A binder for this site on a Bacillaceae serine phosphatase had to solve two chemical problems at once: satisfying the backbone hydrogen bonds of an exposed strand edge, and covering a neighbouring helical surface where greasy side chains lay among polar and charged ones. Every effect on binding described here, like every structure, was inferred by computation and not observed.

Target sequence: MSGDLYGYYQIDEHRYGIIILDVMGHGISSALITMSLHPLFQRQITQGLSPVKVMKELDRHLHSLFQNDEEARHYCTAIYLEIDIARQRIDYVNAGHPPALWQHDSGTQHLLHATSPPIGMFEDLVFQSSSLSYTEGGRLLLYTDGVMDPTASCYLYDLLKDHPDSPIADQKEKILTSLQHQKEAHHKSDDECFILVDVK

Starting minibinder, 75 residues: SPSDVIVVRRDDDGRWVVENAEPSTADSWVIRVPDPDSRRDRRMLRKIARADRDGGFRVEEDPDGLSITVWDPRR

Folding the sequences together gives this model.
Amino acid sequence: MSGDLYGYYQIDEHRYGIIILDVMGHGISSALITMSLHPLFQRQITQGLSPVKVMKELDRHLHSLFQNDEEARHYCTAIYLEIDIARQRIDYVNAGHPPALWQHDSGTQHLLHATSPPIGMFEDLVFQSSSLSYTEGGRLLLYTDGVMDPTASCYLYDLLKDHPDSPIADQKEKILTSLQHQKEAHHKSDDECFILVDVK
Amino acid sequence: SPSDVIVVRRDDDGRWVVENAEPSTADSWVIRVPDPDSRRDRRMLRKIARADRDGGFRVEEDPDGLSITVWDPRR
């Protein structure tokens, strides 16, 4: 049932890893595939592999699952961020996932757009990484496609922008209240997850 | 460290769940078959167990085919 998976890990004294994934495809096997990725990306992240290497290993795993069964093929969107608080730098790969939002403590916003296609989709894909630097900190918003109603996506970015000094718990409540209002008229059909991170 | 990580997700019952997350310290994972009588689910579980990286993780399949346990022998 649950197709969404996230991980949050400490790599070393100064580095942390955050990943969110969404397995795309048909059938109930998606939950099994999603759960199988957890030990793999935890190992890769906690060993300090770069975002590109983490994504490449996940890509290899998906391809090996469907090597002899093309019709059962599943694809996965993922964004993995390595946060280095000593260097004040975030390195990331976005493999076809909805853009994450970084908002500097100053209020300036950056969208972390896809840098590569979804994992498992193409043979021999070369993943691309990107980075950003910060000076005093910021707030990161990650989310799954089920949260991205067309009207909700514009609203989410504006919520963070309008109240840059708000405590993270207050912004979490505002986002959650907005989603609850929008979703009360619909049956649950999509995985719905968001993550807020304060980085100093 | 990040000062706060808040995860919000909707569970299978449609209830919103809020978690103040900490870095994970899990050293093993159990992957369960949603329908243990499903031949498709058991086949997929066996594919997952076979597709793990050699020497990377240790994988033990439940004799009944209901789940697998995965752990990192180096942790």
């Amino acid at each position: 049932m649950s197709g969404d998976l996230y991980g949050y890990y400490q790599i070393d004294e100064h580095r942390y890893g955050i990943i969110i994934l969404d397995v795309m495809g048909h059938g109930i096997s998606s939950a099994l595939i999603t759960m199988s990725l957890h030990p793999l990306f935890q190992r890769q992240i906690t060993q300090g592999l770069s975002p590109v290497k983490v994504m490449k290993e996940l890509d290899r795993h998906l391809h090996s699952l469907f090597q002899n069964d093309e019709e059962a093929r599943h694809y996965c969107t993922a964004i993995y961020l390595e946060i280095d608080i000593a260097r004040q730098r975030i390195d990331y790969v976005n493999a076809g996932h909805p853009p994450a939002l970084w908002q500097h403590d100053s209020g300036t916003q950056h969208l972390l757009h896809a840098t590569s296609p979804p994992i498992g989709m193409f043979e021999d894909l070369v993943f691309q990484s990107s980075s950003l630097s910060y000076t005093e900190g910021g707030r990161l918003l990650l989310y799954t496609d089920g949260v991205m109603d067309p009207t909700a996506s514009c609203y989410l970015y504006d919520l963070l922008k309008d109240h840059p000094d708000s405590p993270i718990a207050d912004q979490k409540e505002k986002i959650l209240t907005s989603l609850q209002h929008q979703k009360e008229a619909h049956h649950k059909s999509d995985d719905e997850c968001f993550i807020l991170v304060d980085v100093k | 460290s990040p000062s706060d990580v808040i995860v919000v997700r909707r569970d299978d019952d449609g209830r919103w769940v809020v978690e103040n997350a900490e870095p994970s310290t899990a050293d093993s994972w159990v992957i369960r078959v949603p329908d243990p009588d499903s031949r498709r689910d058991r086949r997929m579980l066996r594919k997952i167990a076979r597709a793990d990286r050699d020497g990377g993780f240790r994988v033990e399949e439940d004799p009944d085919g209901l789940s697998i346990t995965v752990w990192d022998p180096r942790r």

In the starting model, the binder's first strand ran alongside target residues E192 to D198, while its helix and third strand faced the stretch from target I28 to R43.

Trial 1 made S3L and R9Y, both in the first strand, and the design was predicted to bind more tightly. Serine had offered a backbone hydrogen bond to target D198, whereas leucine nestled among the target's Y8, Y16, V197 and V199. Tyrosine kept arginine's contact with target C193 and also reached target S2. Burying leucine in a nonpolar patch was a plausible source of the gain, though neither change was tested alone. Both entered the parent sequence, the best design so far.

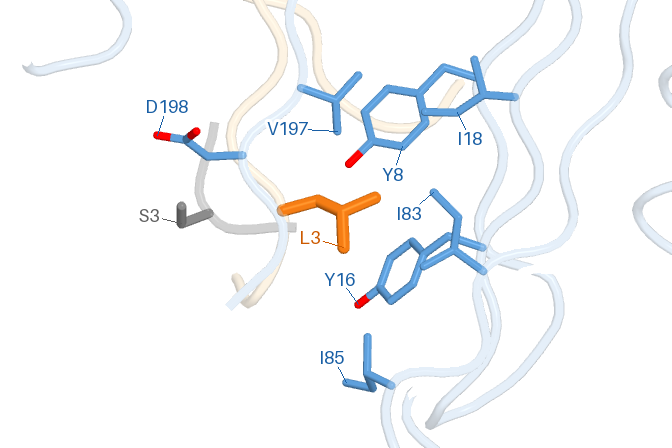
S3L near target Y8, Y16 and V197, with the old side chain gray, the new one orange and target residues blue. The close-ups each come from a single predicted structure, whose polar contacts are dashed; the text goes by what most predictions agree on, which may be fewer bonds.

Trial 2 placed I48P in the helix and left predicted binding about the same. Isoleucine had rested against target L32, S36 and L65; proline made no lasting contact. The pose shifted, and binder I31 found target A31 and T34, perhaps compensating for a residue that usually suits helices poorly. The parent sequence was retained.

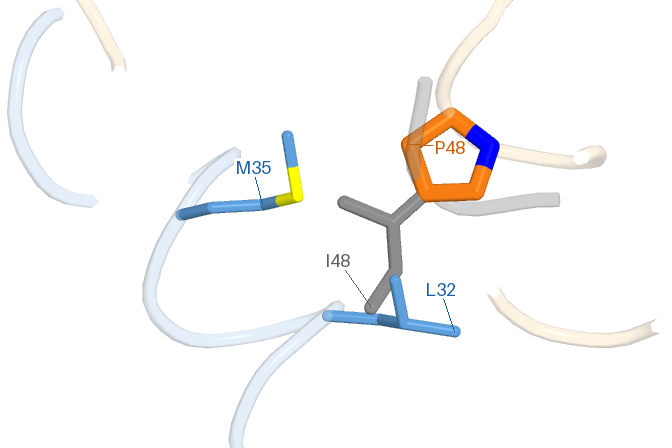
I48P with target L32 and M35, the old binder overlaid on the new pose.

Trial 3 combined L3D with Y9R in the first strand, giving a design predicted to bind much more weakly. Aspartate lost leucine's hold on the nonpolar patch, probably because a carboxylate is costly to bury there. Arginine still touched target C193 but not S2. Neither change was kept.

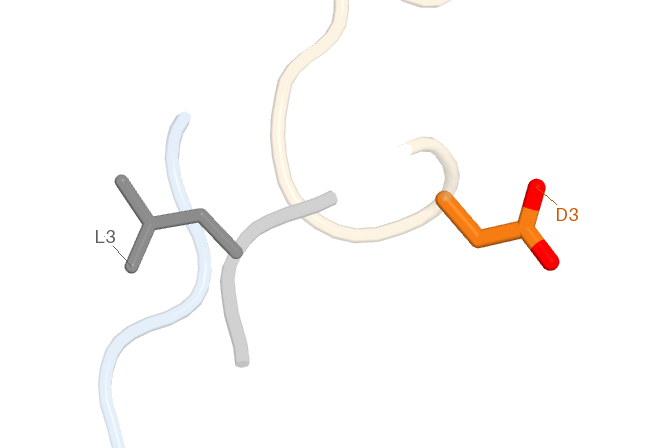
L3D, with the old binder overlaid on the new pose and no target residue close enough to draw.

In trial 4, A21L in a loop and D41S in the helix made no appreciable difference to predicted binding. Leucine settled against target Y6 and Y8, which alanine had only grazed, while serine, like aspartate, merely brushed target I28 and L32. The added contact brought no net benefit, and both changes were dropped.

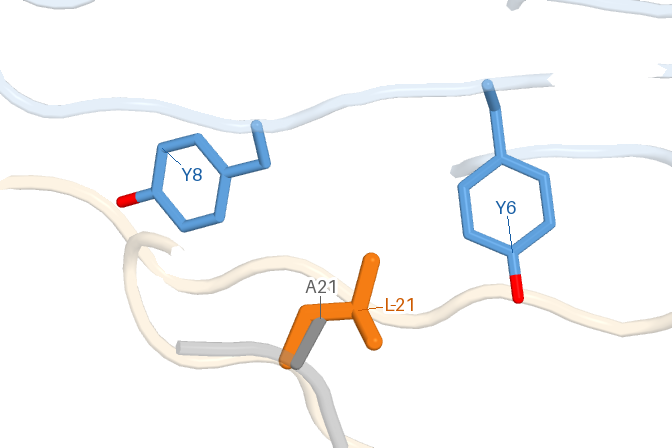
A21L beside target Y6 and Y8.

With D4T and V5L in the first strand, the trial 5 design was predicted to bind more tightly. Threonine preserved the backbone hydrogen bond to target D198 while removing a negative charge from beside it. Leucine kept valine's contacts with target Y8 and V197 and extended to I18 and I195. Better hydrophobic filling, less repulsion or both could have been responsible. The pair joined the parent sequence.

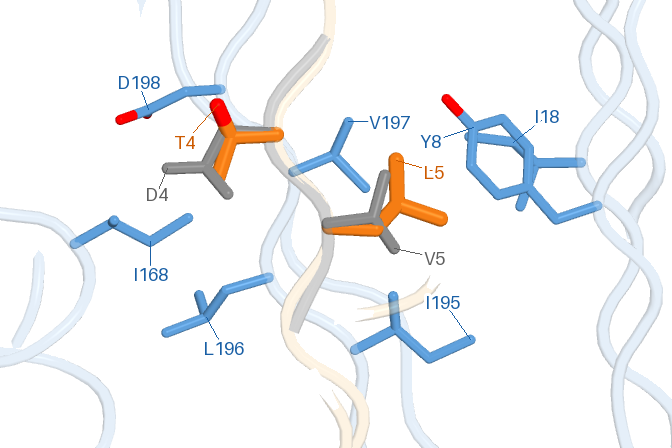
V5L and D4T among target Y8, I18, I195, V197 and D198.

Trial 6 paired L3D in the first strand with G55L at the helix end, and the result was predicted to bind more weakly. Aspartate bonded to the backbone of target D198 and touched K200, but gave up the nonpolar patch. Leucine 55 met target P39 and lost glycine's backbone hydrogen bond to target R43. The echo of trial 3 cast suspicion on L3D. Both were discarded.

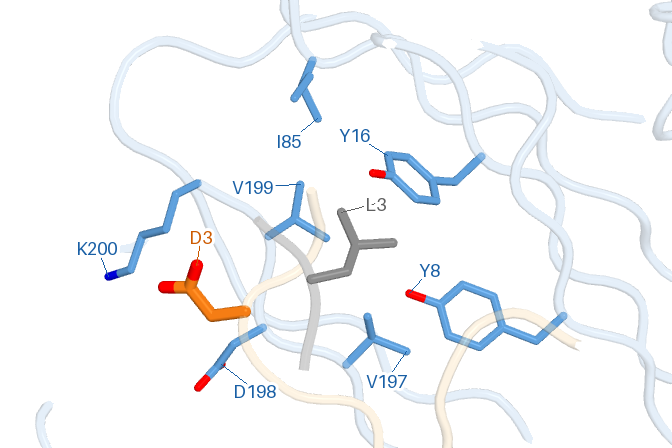
L3D near target Y8, Y16, V197, D198 and K200.

The loop changes D12Y and F57I, in trial 7, gave a binder predicted to bind more weakly. Position 12 only skimmed the target's N terminus with either residue. Phenylalanine had lain against target P39 and R43, whereas isoleucine touched S36 instead. Losing a flat ring against proline and arginine seemed the likelier cause, and the parent sequence stood.

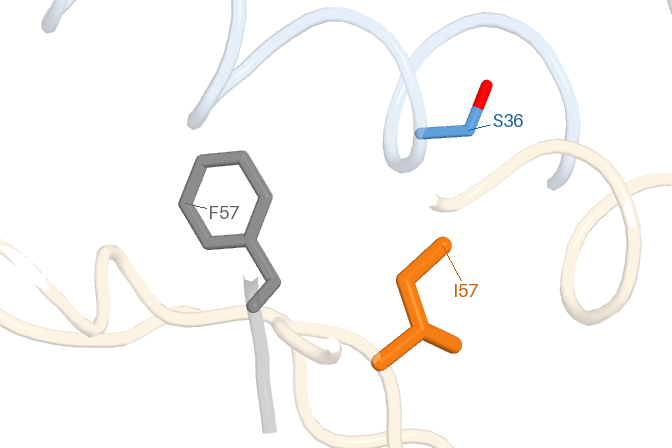
F57I with target S36, the old binder overlaid on the new pose.

Trial 8 introduced D52H alone, in the helix, and the design was predicted to bind much more tightly. Aspartate had no stable partner in the parent sequence. Histidine formed a hydrogen bond to the backbone of target S36 and leaned against P39 and L40. Its compact ring, able both to donate a hydrogen bond and to cover nonpolar surface, apparently suited this spot. H52 was carried forward.

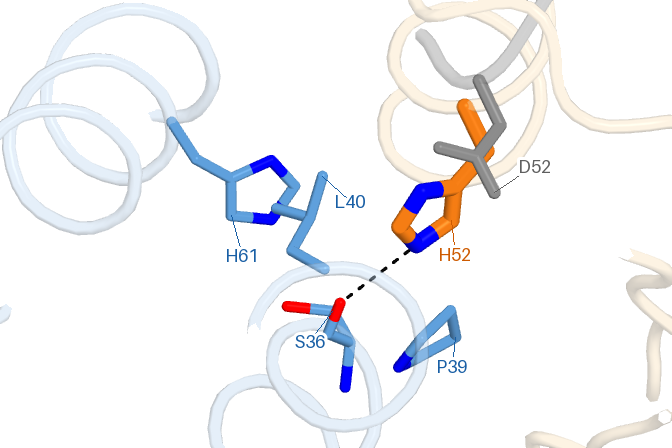
D52H among target S36, P39, L40 and H61.

For trial 9, I48F in the helix and F57W in the following loop yielded a design predicted to bind more weakly. Phenylalanine 48 added target I33 to isoleucine's contacts, but binder M44 lost that same partner. Tryptophan stayed on target P39 and R43 and let go of L40. The larger rings may have fitted less well, although their effects could not be separated. Neither was adopted.

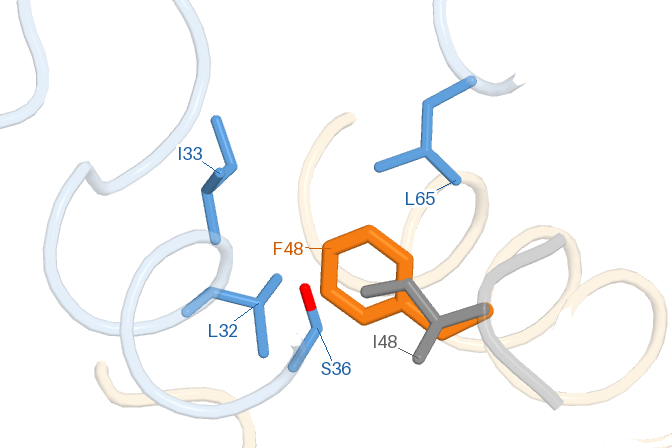
I48F facing target L32, I33, S36 and L65.

Predicted binding was essentially unchanged in trial 10 by P2S, near the N terminus, and V8L, in the first strand. Serine lost proline's contact with target Y16 but kept I85 and the backbone bond to K200. Leucine retained target K172 and F194 and added L176. Gain and loss may have cancelled, and the parent sequence stayed.

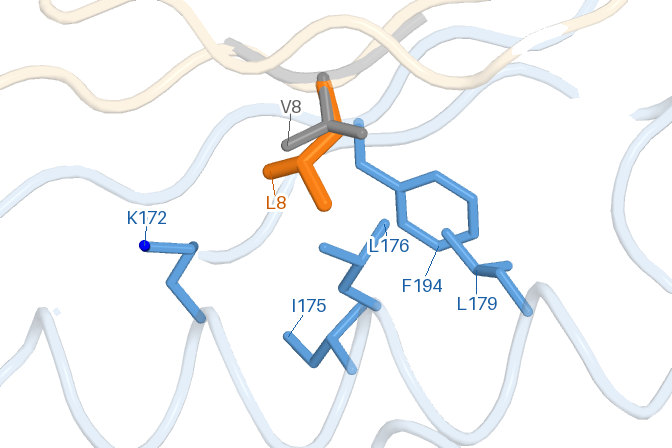
V8L near target K172, L176 and F194.

Trial 11 tried D11L in the first strand and R32Y in the third, with little effect on predicted binding. Neither residue at position 11 engaged the target consistently. Arginine had hardly reached target L32, and tyrosine lay against target M35 instead, apparently to no advantage. Both were set aside.

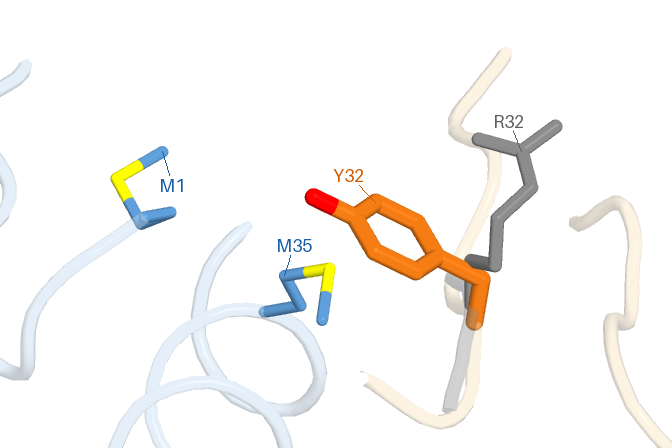
R32Y with target M1 and M35.

In trial 12, T4D in the first strand and G55L at the helix end left predicted binding level. Aspartate restored the like charge beside target D198 but held the backbone bond. Leucine touched target L40 and this time preserved the backbone bond to R43. Unless the effects offset each other, this pointed to V5L as the useful change in trial 5, and L3D as the harmful one in trial 6. Nothing was carried forward.

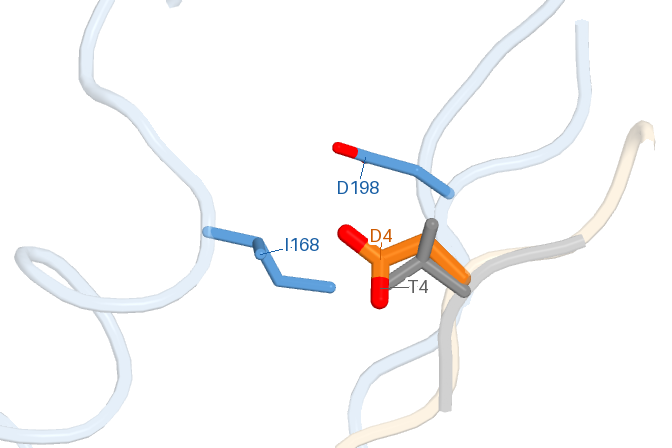
T4D beside target I168 and D198.

Trial 13 made R10N in the first strand and E19Q in the second; the design was predicted to bind about as tightly as the parent sequence. Asparagine gave up the salt bridge to target E192, kept the backbone pairing with it and gained a backbone hydrogen bond to target S2. Glutamine bonded to target Y6 as glutamate had. Neither charge appeared essential, but the changes were not kept.

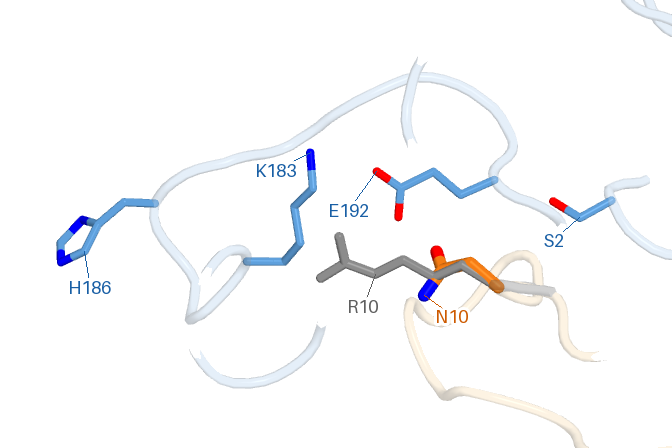
R10N near target S2, K183, H186 and E192.

A21Y and F57I, both in loops, produced a trial 14 design predicted to bind far more weakly. Tyrosine touched target Y8 as well as alanine's partner, Y6. Isoleucine lost phenylalanine's contacts with target P39, L40 and R43 and found no steady replacement. Alongside trial 7, this implicated F57I, without clearing the tyrosine. Both were rejected.

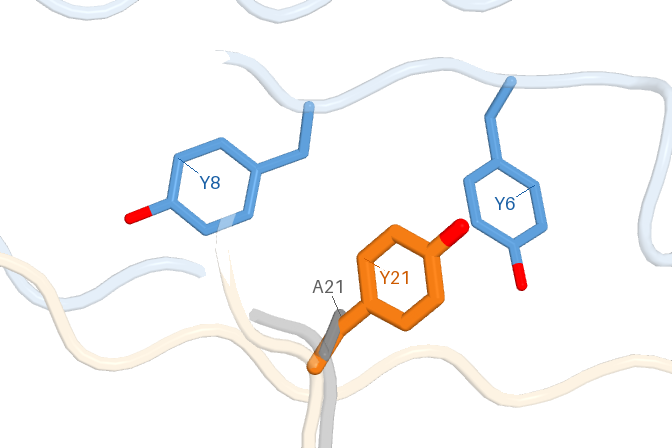
A21Y beside target Y6 and Y8.

Trial 15 brought together P23L in a loop and H52R in the helix, and the binder was predicted to bind much more weakly. Leucine met the same target residues as proline, Y8, Y9 and Q10. Arginine kept the bond to the backbone of target S36 but lost P39 and L40. That bond alone was seemingly insufficient, though a loop loosened by losing proline may also have contributed. The parent sequence remained.

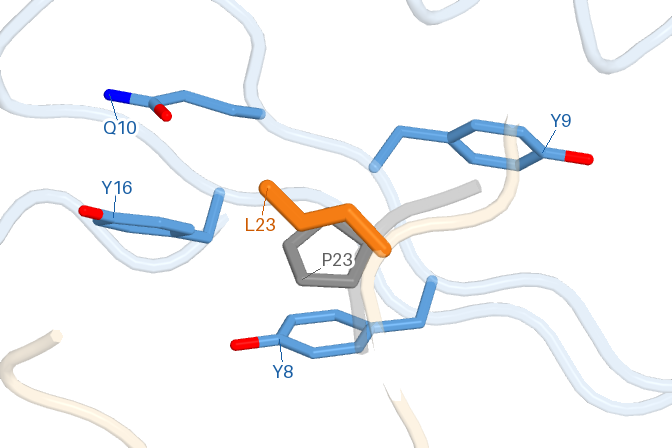
P23L against target Y8, Y9, Q10 and Y16.

In trial 16, W29L in the third strand and H52W in the helix gave a design predicted to bind more weakly. Leucine kept target P39 but exchanged Q42 for H38. Tryptophan 52 still bonded to the backbone of target S36 and touched P39, yet missed L40. Either a smaller cover at position 29 or an oversized ring at 52 could have explained the loss, and neither was kept.

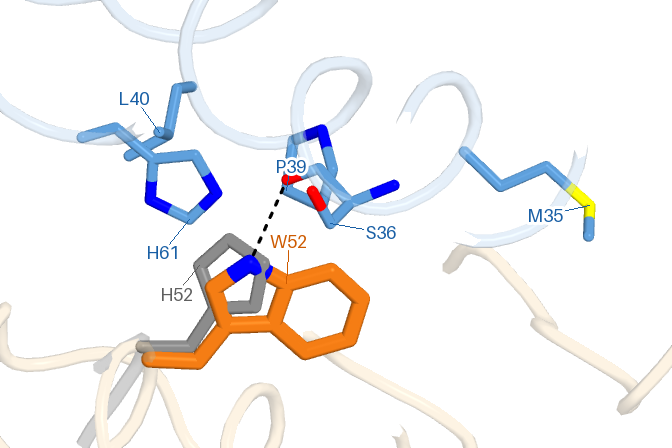
H52W among target S36, P39, L40 and H61.

The best design overall came from trial 8 and carried S3L, D4T, V5L, R9Y and D52H. It was predicted to bind much more tightly than the starting design, with a confidently modelled interface.

Final sequence: SPLTLIVVYRDDDGRWVVENAEPSTADSWVIRVPDPDSRRDRRMLRKIARAHRDGGFRVEEDPDGLSITVWDPRR

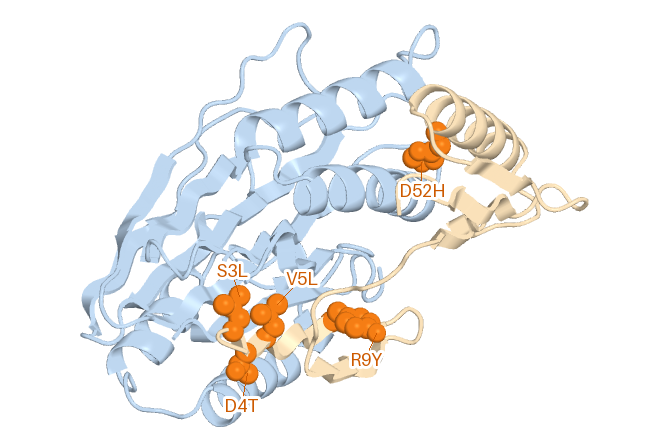
The final complex, with the target pale blue, the binder pale orange and side chains that differ from the start as orange spheres.

The predictions favored a first strand paired through its backbone with the target's edge from E192 to K200, with leucines at binder positions 3 and 5 filling the nonpolar patch around target Y8 and V197. On the helical surface they favored histidine at binder position 52, bonding to the backbone of target S36 while covering P39 and L40, and phenylalanine at 57 against target P39, L40 and R43. Only the gain from histidine was isolated by a single change. Designs with aspartate at 3, isoleucine or tryptophan at 57, or arginine or tryptophan at 52 were all predicted to bind more weakly, always alongside a second change, making these choices the ones to avoid. Charge at binder positions 4, 10 and 19 seemed to matter little, and extra bulk at 8, 21 or 32 brought no evident predicted gain.